# Side-chain replacements in a minibinder against a DUF2267 protein

The target is a DUF2267 domain-containing protein from Actinomycetes.

Target sequence: MQHDEFIGQVQSRAKLSSRGDAERATRAVLETLGQRIPEGLAENVAAQLPHEIGEHLRRVIVAGGQGTGERFGRQEFITRVAERAGVDEQHAAYLARVVFEVVGEATSGGLMGKIRKSLPEDLEWLVTAGSRGKAEE

Starting binder sequence: MTLKERYEITEARFYRAYRRFERAQRRAAHDPGGQRERDRAERRYRRAQRRFFKAFFDYFFLQ

Backbone model:
């Protein structure tokens, strides 16, 4: 999946009024994810994404290669996405779900399953494959 | 009305408002006289969006 296709899918599925909003949402979700999951997993995911999109994950990886990710739960995840995206938490929760869906379609090798195992159980719904919006008609 | 029903209704309204706003934006880009329609469509889009995000959050998070 190329950069323009990735951002277009985020914009369409999230029903965002501009491409800039979709880029901001993508960055907000992926930077927060990169803080939450182990460094090796974040790098594996970034390697399967378009370069500029993968950099959102890499930018927040803890230096030194020993990072296991910062441990925080569902509410803090949503709060950080909201702050980064400049939106309220209800909006941020929906953005996170949409971006995870697009990441799942852009990646392979069971990486979404590994992300799910790294997240708290109350975040599992964010990475469930059955949560698709009406991205195309 | 159940949480599921509210989620589904607000999703349908949000989708329609999004499509109307998207079309109004394209028309206004071609025709300077389209600004009022674009502004009305944007207000309806923002309202439908807020209602949908709340219904989505209530249905998937507060259960």
């Amino acid at each position: 999946m190329q950069h323009d296709e990735f951002i277009g899918q985020v914009q369409s599925r999230a029903k965002l009024s501009s491409r800039g909003d979709a880029e901001r949402a993508t960055r907000a979700v992926l930077e927060t994810l990169g803080q939450r999951i182990p460094e090796g997993l974040a790098e594996n995911v970034a390697a399967q994404l378009p370069h500029e999109i993968g950099e959102h994950l890499r930018r927040v990886i803890v230096a030194g290669g020993q990072g296991t990710g910062e441990r925080f739960g569902r509410q803090e995840f949503i709060t950080r996405v909201a702050e980064r995206a400049g939106v309220d938490e209800q909006h941020a929760a929906y953005l996170a779900r949409v971006v995870f869906e697009v990441v799942g379609e852009a990646t392979s090798g069971g990486l979404m399953g590994k992300i799910r195992k790294s997240l708290p159980e109350d975040l599992e719904w964010l990475v469930t494959a059955g949560s698709r919006g009406k991205a195309e008609e | 009305m159940t949480l599921k029903e509210r989620y589904e209704i607000t999703e349908a309204r949000f989708y329609r408002a999004y499509r109307r706003f998207e079309r109004a934006q394209r028309r206004a880009a071609h025709d300077p006289g389209g600004q009022r329609e674009r502004d009305r469509a944007e207000r309806r889009y923002r309202r439908a969006q807020r209602r949908f995000f709340k219904a989505f959050f209530d249905y998937f998070f507060l259960q």

All structures here are computed, and every effect on binding is a prediction that no experiment has checked.

## The target's loop from K15 to S17

The first design changes Y to T at position 18, in the binder's first helix. By the score it is far inferior to the starting sequence, which remains the baseline, the best design so far. Binder Y18 rests against target K15, whereas with threonine the binder cannot be placed reliably on the target. An aromatic ring can lie along the hydrocarbon part of a lysine, and threonine is probably too short to cover the same surface.

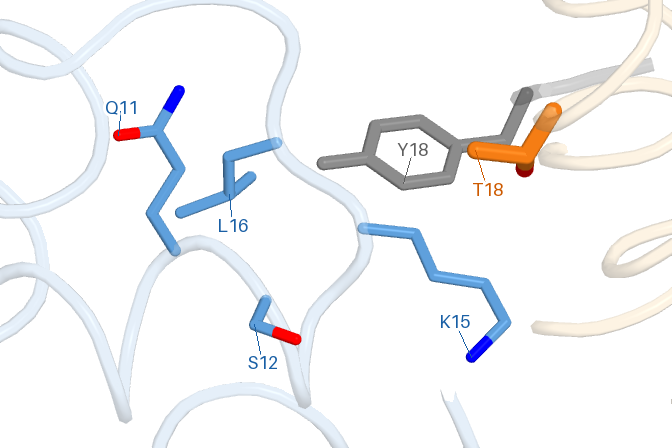
Y to T at binder position 18 near target Q11, S12, K15 and L16, with the old side chain gray, the new one orange and target residues blue. Each close-up shows one of several predicted models, with close polar atoms joined by dashes; only those that persist from model to model count as bonds in the text.

Changing E to M at position 22, one turn along the same helix, gives a design that is superior by the score. The glutamate has no consistent partner, while methionine lies against target S17. The binder also shifts, and its Y18 gains both packing against target L16 and a hydrogen bond to that residue's backbone. A flexible, uncharged side chain may let the helix settle more closely against the loop. This design becomes the baseline.

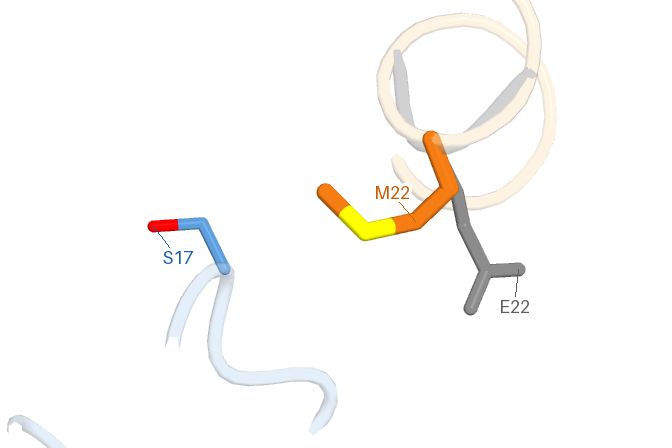
E to M at binder position 22, shown with target S17.

In the binder's second helix, Y to N at position 45 is far inferior by the score. Y45 forms a hydrogen bond to the backbone of target K15 and leans on target S17. Asparagine keeps neither contact, and binder M22 loses touch with S17 as well. Although asparagine can form hydrogen bonds, it probably cannot span the distance that tyrosine does. The baseline keeps Y45.

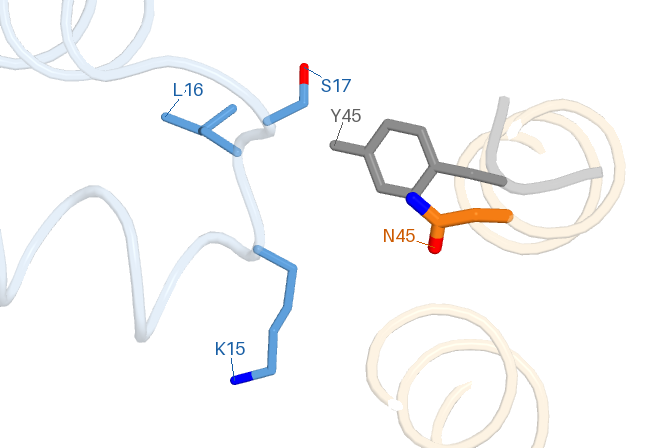
Y to N at binder position 45, shown with target K15, L16 and S17.

A design with M to Y at position 22 is inferior to the baseline by the score. Tyrosine fails to hold methionine's contact with target S17, and binder Y18 gives up its hydrogen bond and packing with target L16. The contacts that arrived with methionine thus leave with it, which suggests that a rigid ring fits less well here than a chain that can bend.

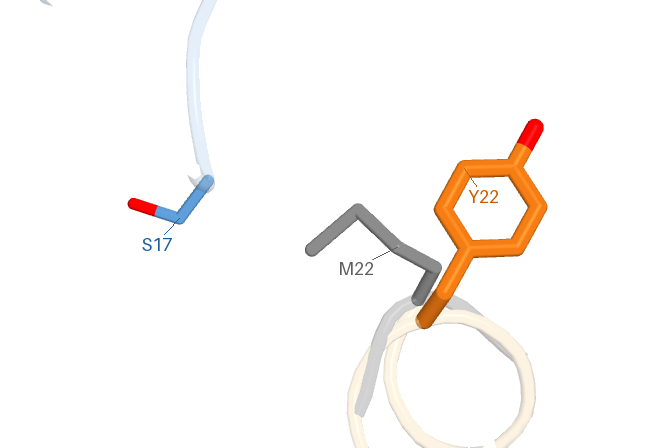
M to Y at binder position 22, beside target S17.

The score rates Y to D at position 45 as far inferior. Where tyrosine reaches the target's K15 backbone and S17, the aspartate design yields no dependable arrangement of the complex, so its contacts cannot be read. Like asparagine, aspartate is short and lacks a ring. When charged, it also has no side-chain hydrogen to donate to a backbone carbonyl, which may add to the problem.

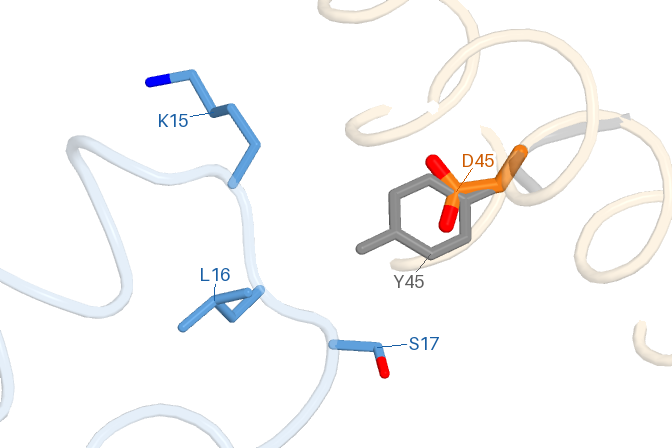
Y to D at binder position 45, with the variant laid onto the baseline's pose beside target K15, L16 and S17.

With Y to W at position 18, the design is level with the baseline by the score. Tryptophan preserves the packing against target K15 and the hydrogen bond to the L16 backbone, while trading packing on L16 for target S12. Farther away, binder K54 leaves target Q90. Both aromatic side chains offer a broad face and a hydrogen bond donor, which may be why they are interchangeable. Y18 stays.

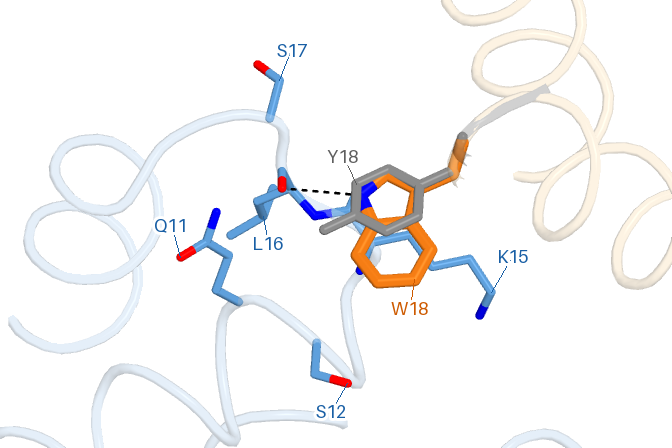
Y to W at binder position 18, shown with target Q11, S12, K15, L16 and S17.

Next comes M to F at position 22, which is inferior by the score. Phenylalanine finds no lasting contact in place of methionine's with target S17. Binder Y18 also stops packing against target L16, and binder F60 against target R97. Since phenylalanine and tyrosine both fall short, the ring's shape is a likelier cause than tyrosine's hydroxyl, and hydrophobicity alone seems insufficient. M22 is retained.

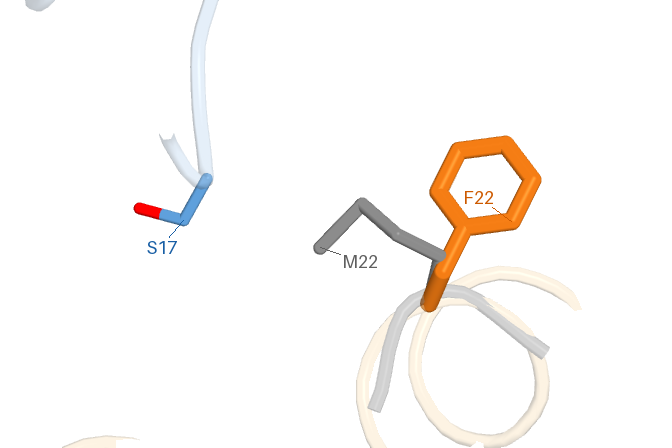
M to F at binder position 22, next to target S17.

The replacement of Y to T at position 18, now made with M22 present, is far inferior by the score. Threonine still touches target K15, but it has neither tyrosine's packing against target L16 nor its hydrogen bond to that backbone. Merely reaching K15 appears inadequate. Tyrosine and tryptophan share both a large ring and the backbone bond, so either feature, or both, may matter.

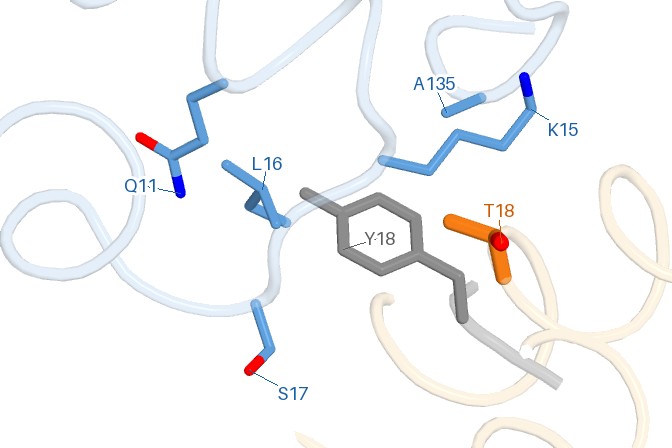
Y to T at binder position 18, shown with target Q11, K15, L16, S17 and A135.

## The target's helices around R74 and W125

Near the binder's C terminus, F to E at position 61 leaves the score essentially unchanged. F61 lies against target R74, I78, A93 and L126, with a backbone hydrogen bond to R74. Glutamate only grazes R74, despite their opposite charges. Binder L62 takes up contact with target W125 as binder F60 loses it, and binder K54 leaves target Q90. Giving up so much packing without penalty suggests that the ring contributes less than its contacts imply. The baseline keeps F61.

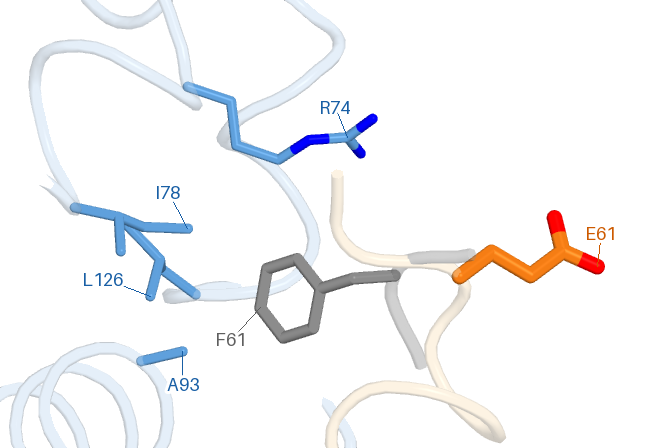
F to E at binder position 61, shown with target R74, I78, A93 and L126.

One residue earlier, F to I at position 60 is superior by the score. Phenylalanine touches target R97 and W125, whereas isoleucine touches only W125, and binder F61 loses its contact with target A93. These losses do not explain the improvement. One possibility is that a smaller side chain is easier to accommodate beside the bulky W125. I60 joins M22 in the new baseline.

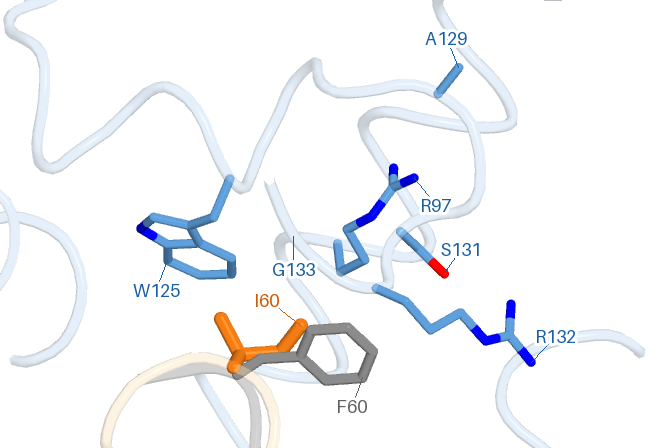
F to I at binder position 60, shown with target R97, W125, A129, S131, R132 and G133.

## Target Y94 and the neighboring loop

A design with F to I at position 52, in the second helix, ties with this baseline by the score. Either side chain rests on target Y94. Meanwhile, binder F56 gains contact with target W125 and binder K54 loses target Q90. The Y94 contact at this position apparently does not require a second aromatic ring. The replacement is not carried forward.

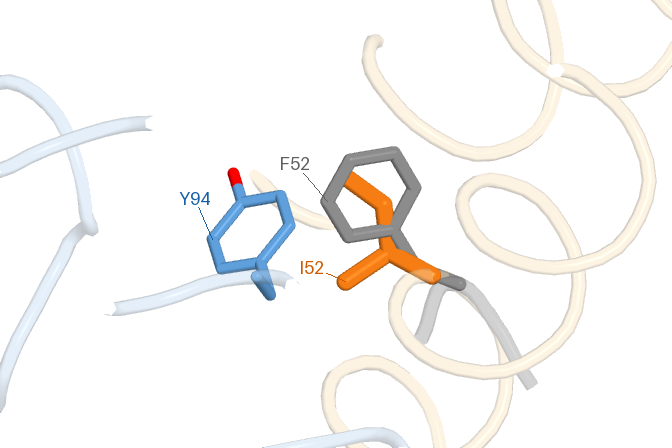
F to I at binder position 52, beside target Y94.

Changing R to W at position 46 makes no appreciable difference to the score. Arginine and tryptophan each just brush target S17. Binder Y45 adds a hydrogen bond to the S17 backbone, while binder Y18 no longer packs against target L16. When a charged chain and a large ring perform alike, the position probably lies at the rim of the interface. R46 remains.

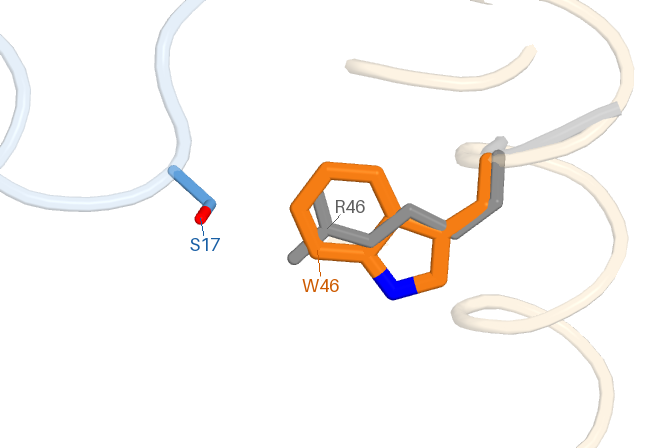
R to W at binder position 46, shown with target S17.

By the score, F to M at position 52 is on a par with the baseline. Methionine takes over the contact with target Y94, and binder Y18 loses its packing against target L16. Aromatic, branched and flexible side chains all serve here, suggesting that nonpolar surface is enough without one exact shape. The baseline retains F52.

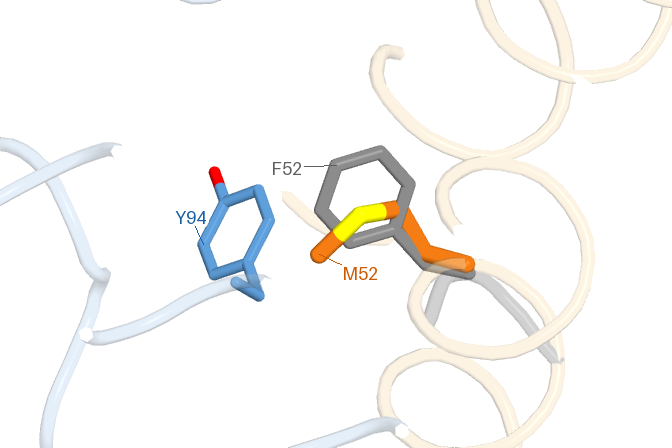
F to M at binder position 52, next to target Y94.

On the baseline carrying M22 and I60, Y to T at position 18 is inferior by the score. Threonine again keeps only the contact with target K15, losing the packing and backbone hydrogen bond at target L16. The penalty is milder than before, for no reason evident in the contacts, but its direction is the same in each background.

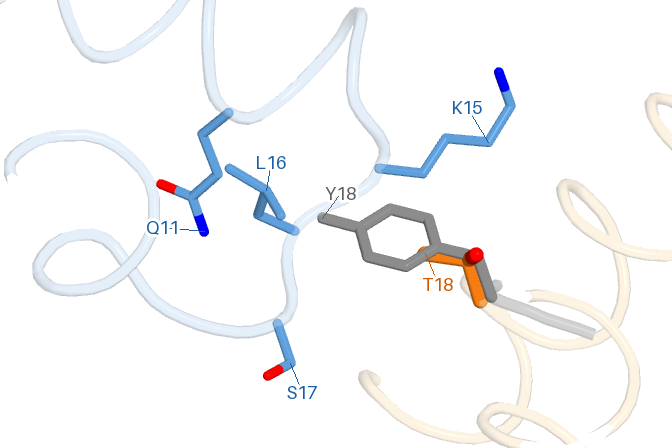
Y to T at binder position 18, shown with target Q11, K15, L16 and S17.

## The target's helical face from Q90 to R97 and its surroundings

The design with F to L at position 56 is inferior by the score. F56 spans target A93, Y94 and R97, while leucine reaches only Y94. Binder I60 switches from target W125 to R97, and binder Y18 loses its packing against target L16. Leucine is hydrophobic too, so the likely shortfall is the broad, flat ring that bridges adjacent turns of the target helix. F56 is kept.

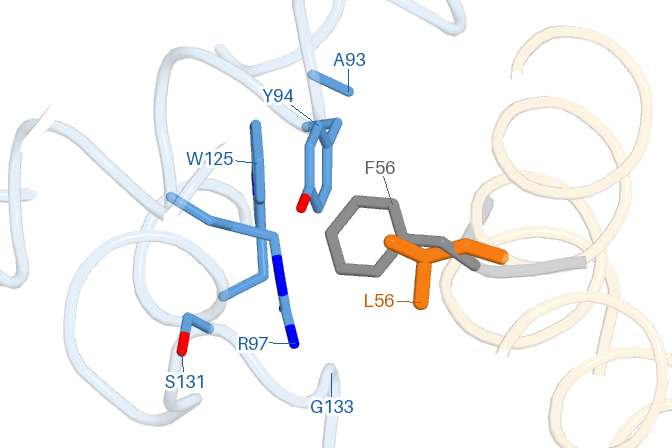
F to L at binder position 56, shown with target A93, Y94, R97, W125, S131 and G133.

For Y to A at position 59, the score stays about where it is. Neither side chain makes a sustained contact with the target. Alanine removes the whole ring while remaining well suited to a helix, so the result suggests that this tyrosine adds little to predicted binding. The baseline is unchanged.

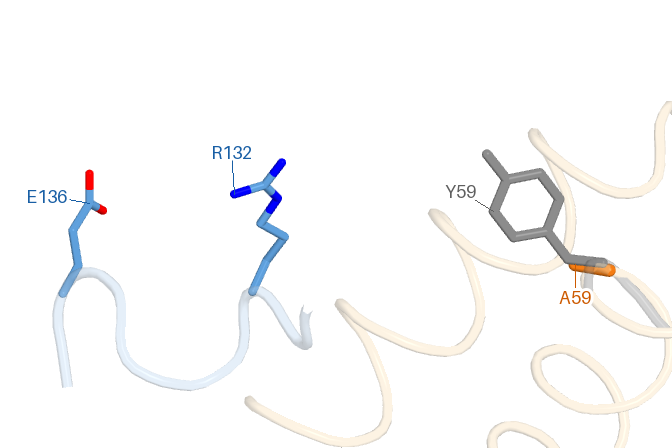
Y to A at binder position 59, shown with target R132 and E136.

The replacement of I to S at position 60 is comparable to the baseline by the score. Serine gives up isoleucine's contact with target W125, which binder F56 now touches. Because a small polar residue does about as well, the earlier gain at this position may owe more to removing phenylalanine than to isoleucine's own packing. I60 stays in place.

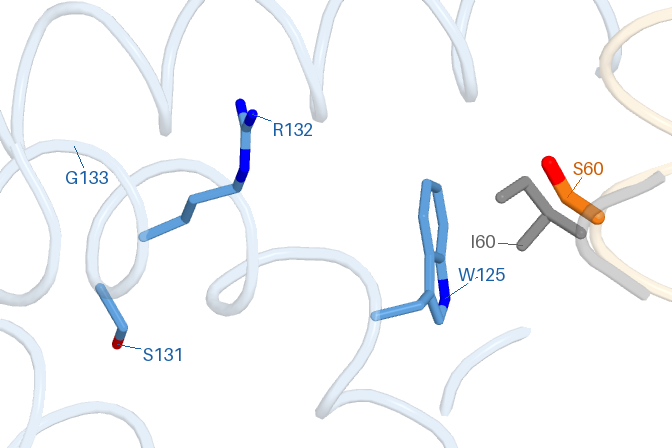
I to S at binder position 60, shown with target W125, S131, R132 and G133.

With F to Y at position 53, the design roughly matches the baseline by the score. Both rings sit against target Q90, H91 and Y94, and tyrosine adds a hydrogen bond to H91. A polar group must give up bonds to water when it enters an interface, which may cancel the benefit of the new bond. F53 is retained.

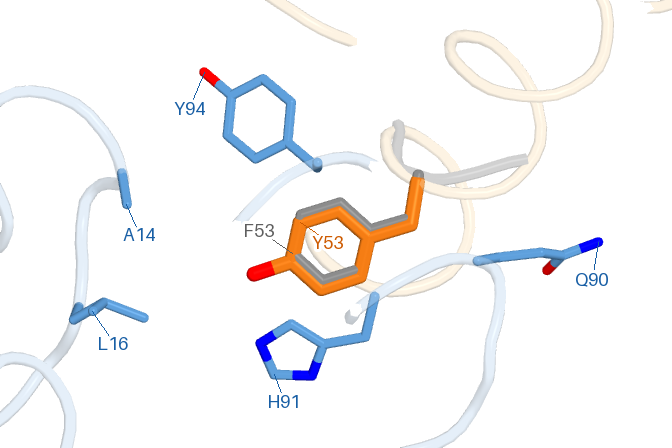
F to Y at binder position 53, shown with target A14, L16, Q90, H91 and Y94.

Changing F to V at position 61 produces a design that is superior by the score. Valine keeps phenylalanine's contacts with target R74 and W125, lets go of target I78, and gains a backbone hydrogen bond to R74. Binder F57 now covers I78, and binder F56 reaches W125. A compact nonpolar residue may let these nearby rings settle while still packing itself, which glutamate scarcely does in the earlier background. V61 is carried forward.

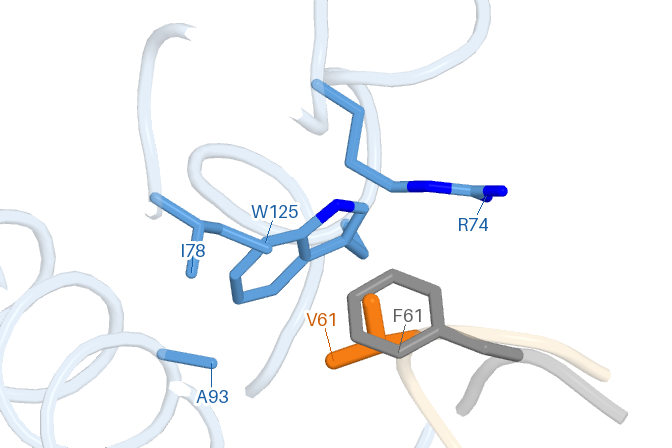
F to V at binder position 61, shown with target R74, I78, A93 and W125.

## The interface as a whole

The best design combines E to M at position 22, F to I at position 60 and F to V at position 61. It is far superior to the starting sequence by the score, and its interface is predicted with confidence.

Final binder sequence: MTLKERYEITEARFYRAYRRFMRAQRRAAHDPGGQRERDRAERRYRRAQRRFFKAFFDYIVLQ

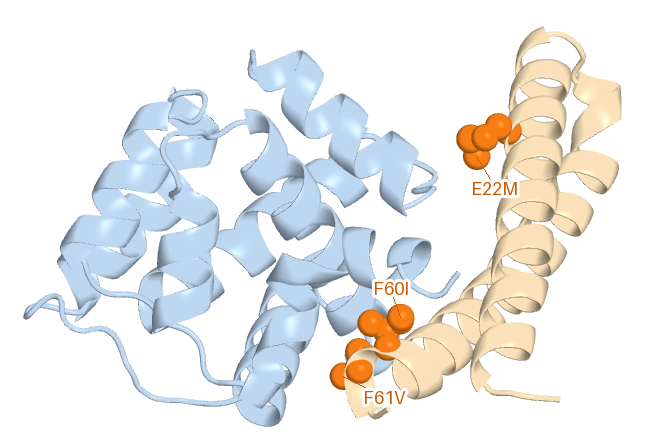
The whole final complex, with the target pale blue, the binder pale orange and the side chains that differ from the start as orange spheres.

At the target's loop from K15 to S17, the predictions favor large aromatic side chains that can also hydrogen bond to the backbone: tyrosine or tryptophan at binder position 18, and tyrosine at 45. Short polar residues at these positions bring the largest penalties. At binder position 22, flexible methionine is preferred over glutamate, phenylalanine and tyrosine.

On the target's helices, the predictions favor phenylalanine over leucine at binder position 56, where the ring spans target A93, Y94, R97 and W125. Binder position 53 accepts phenylalanine or tyrosine, position 52 accepts each nonpolar residue tried, and positions 46 and 59 tolerate very different side chains. Phenylalanine is best avoided at binder positions 60 and 61, where the predictions favor smaller residues: isoleucine or serine at 60, and valine at 61.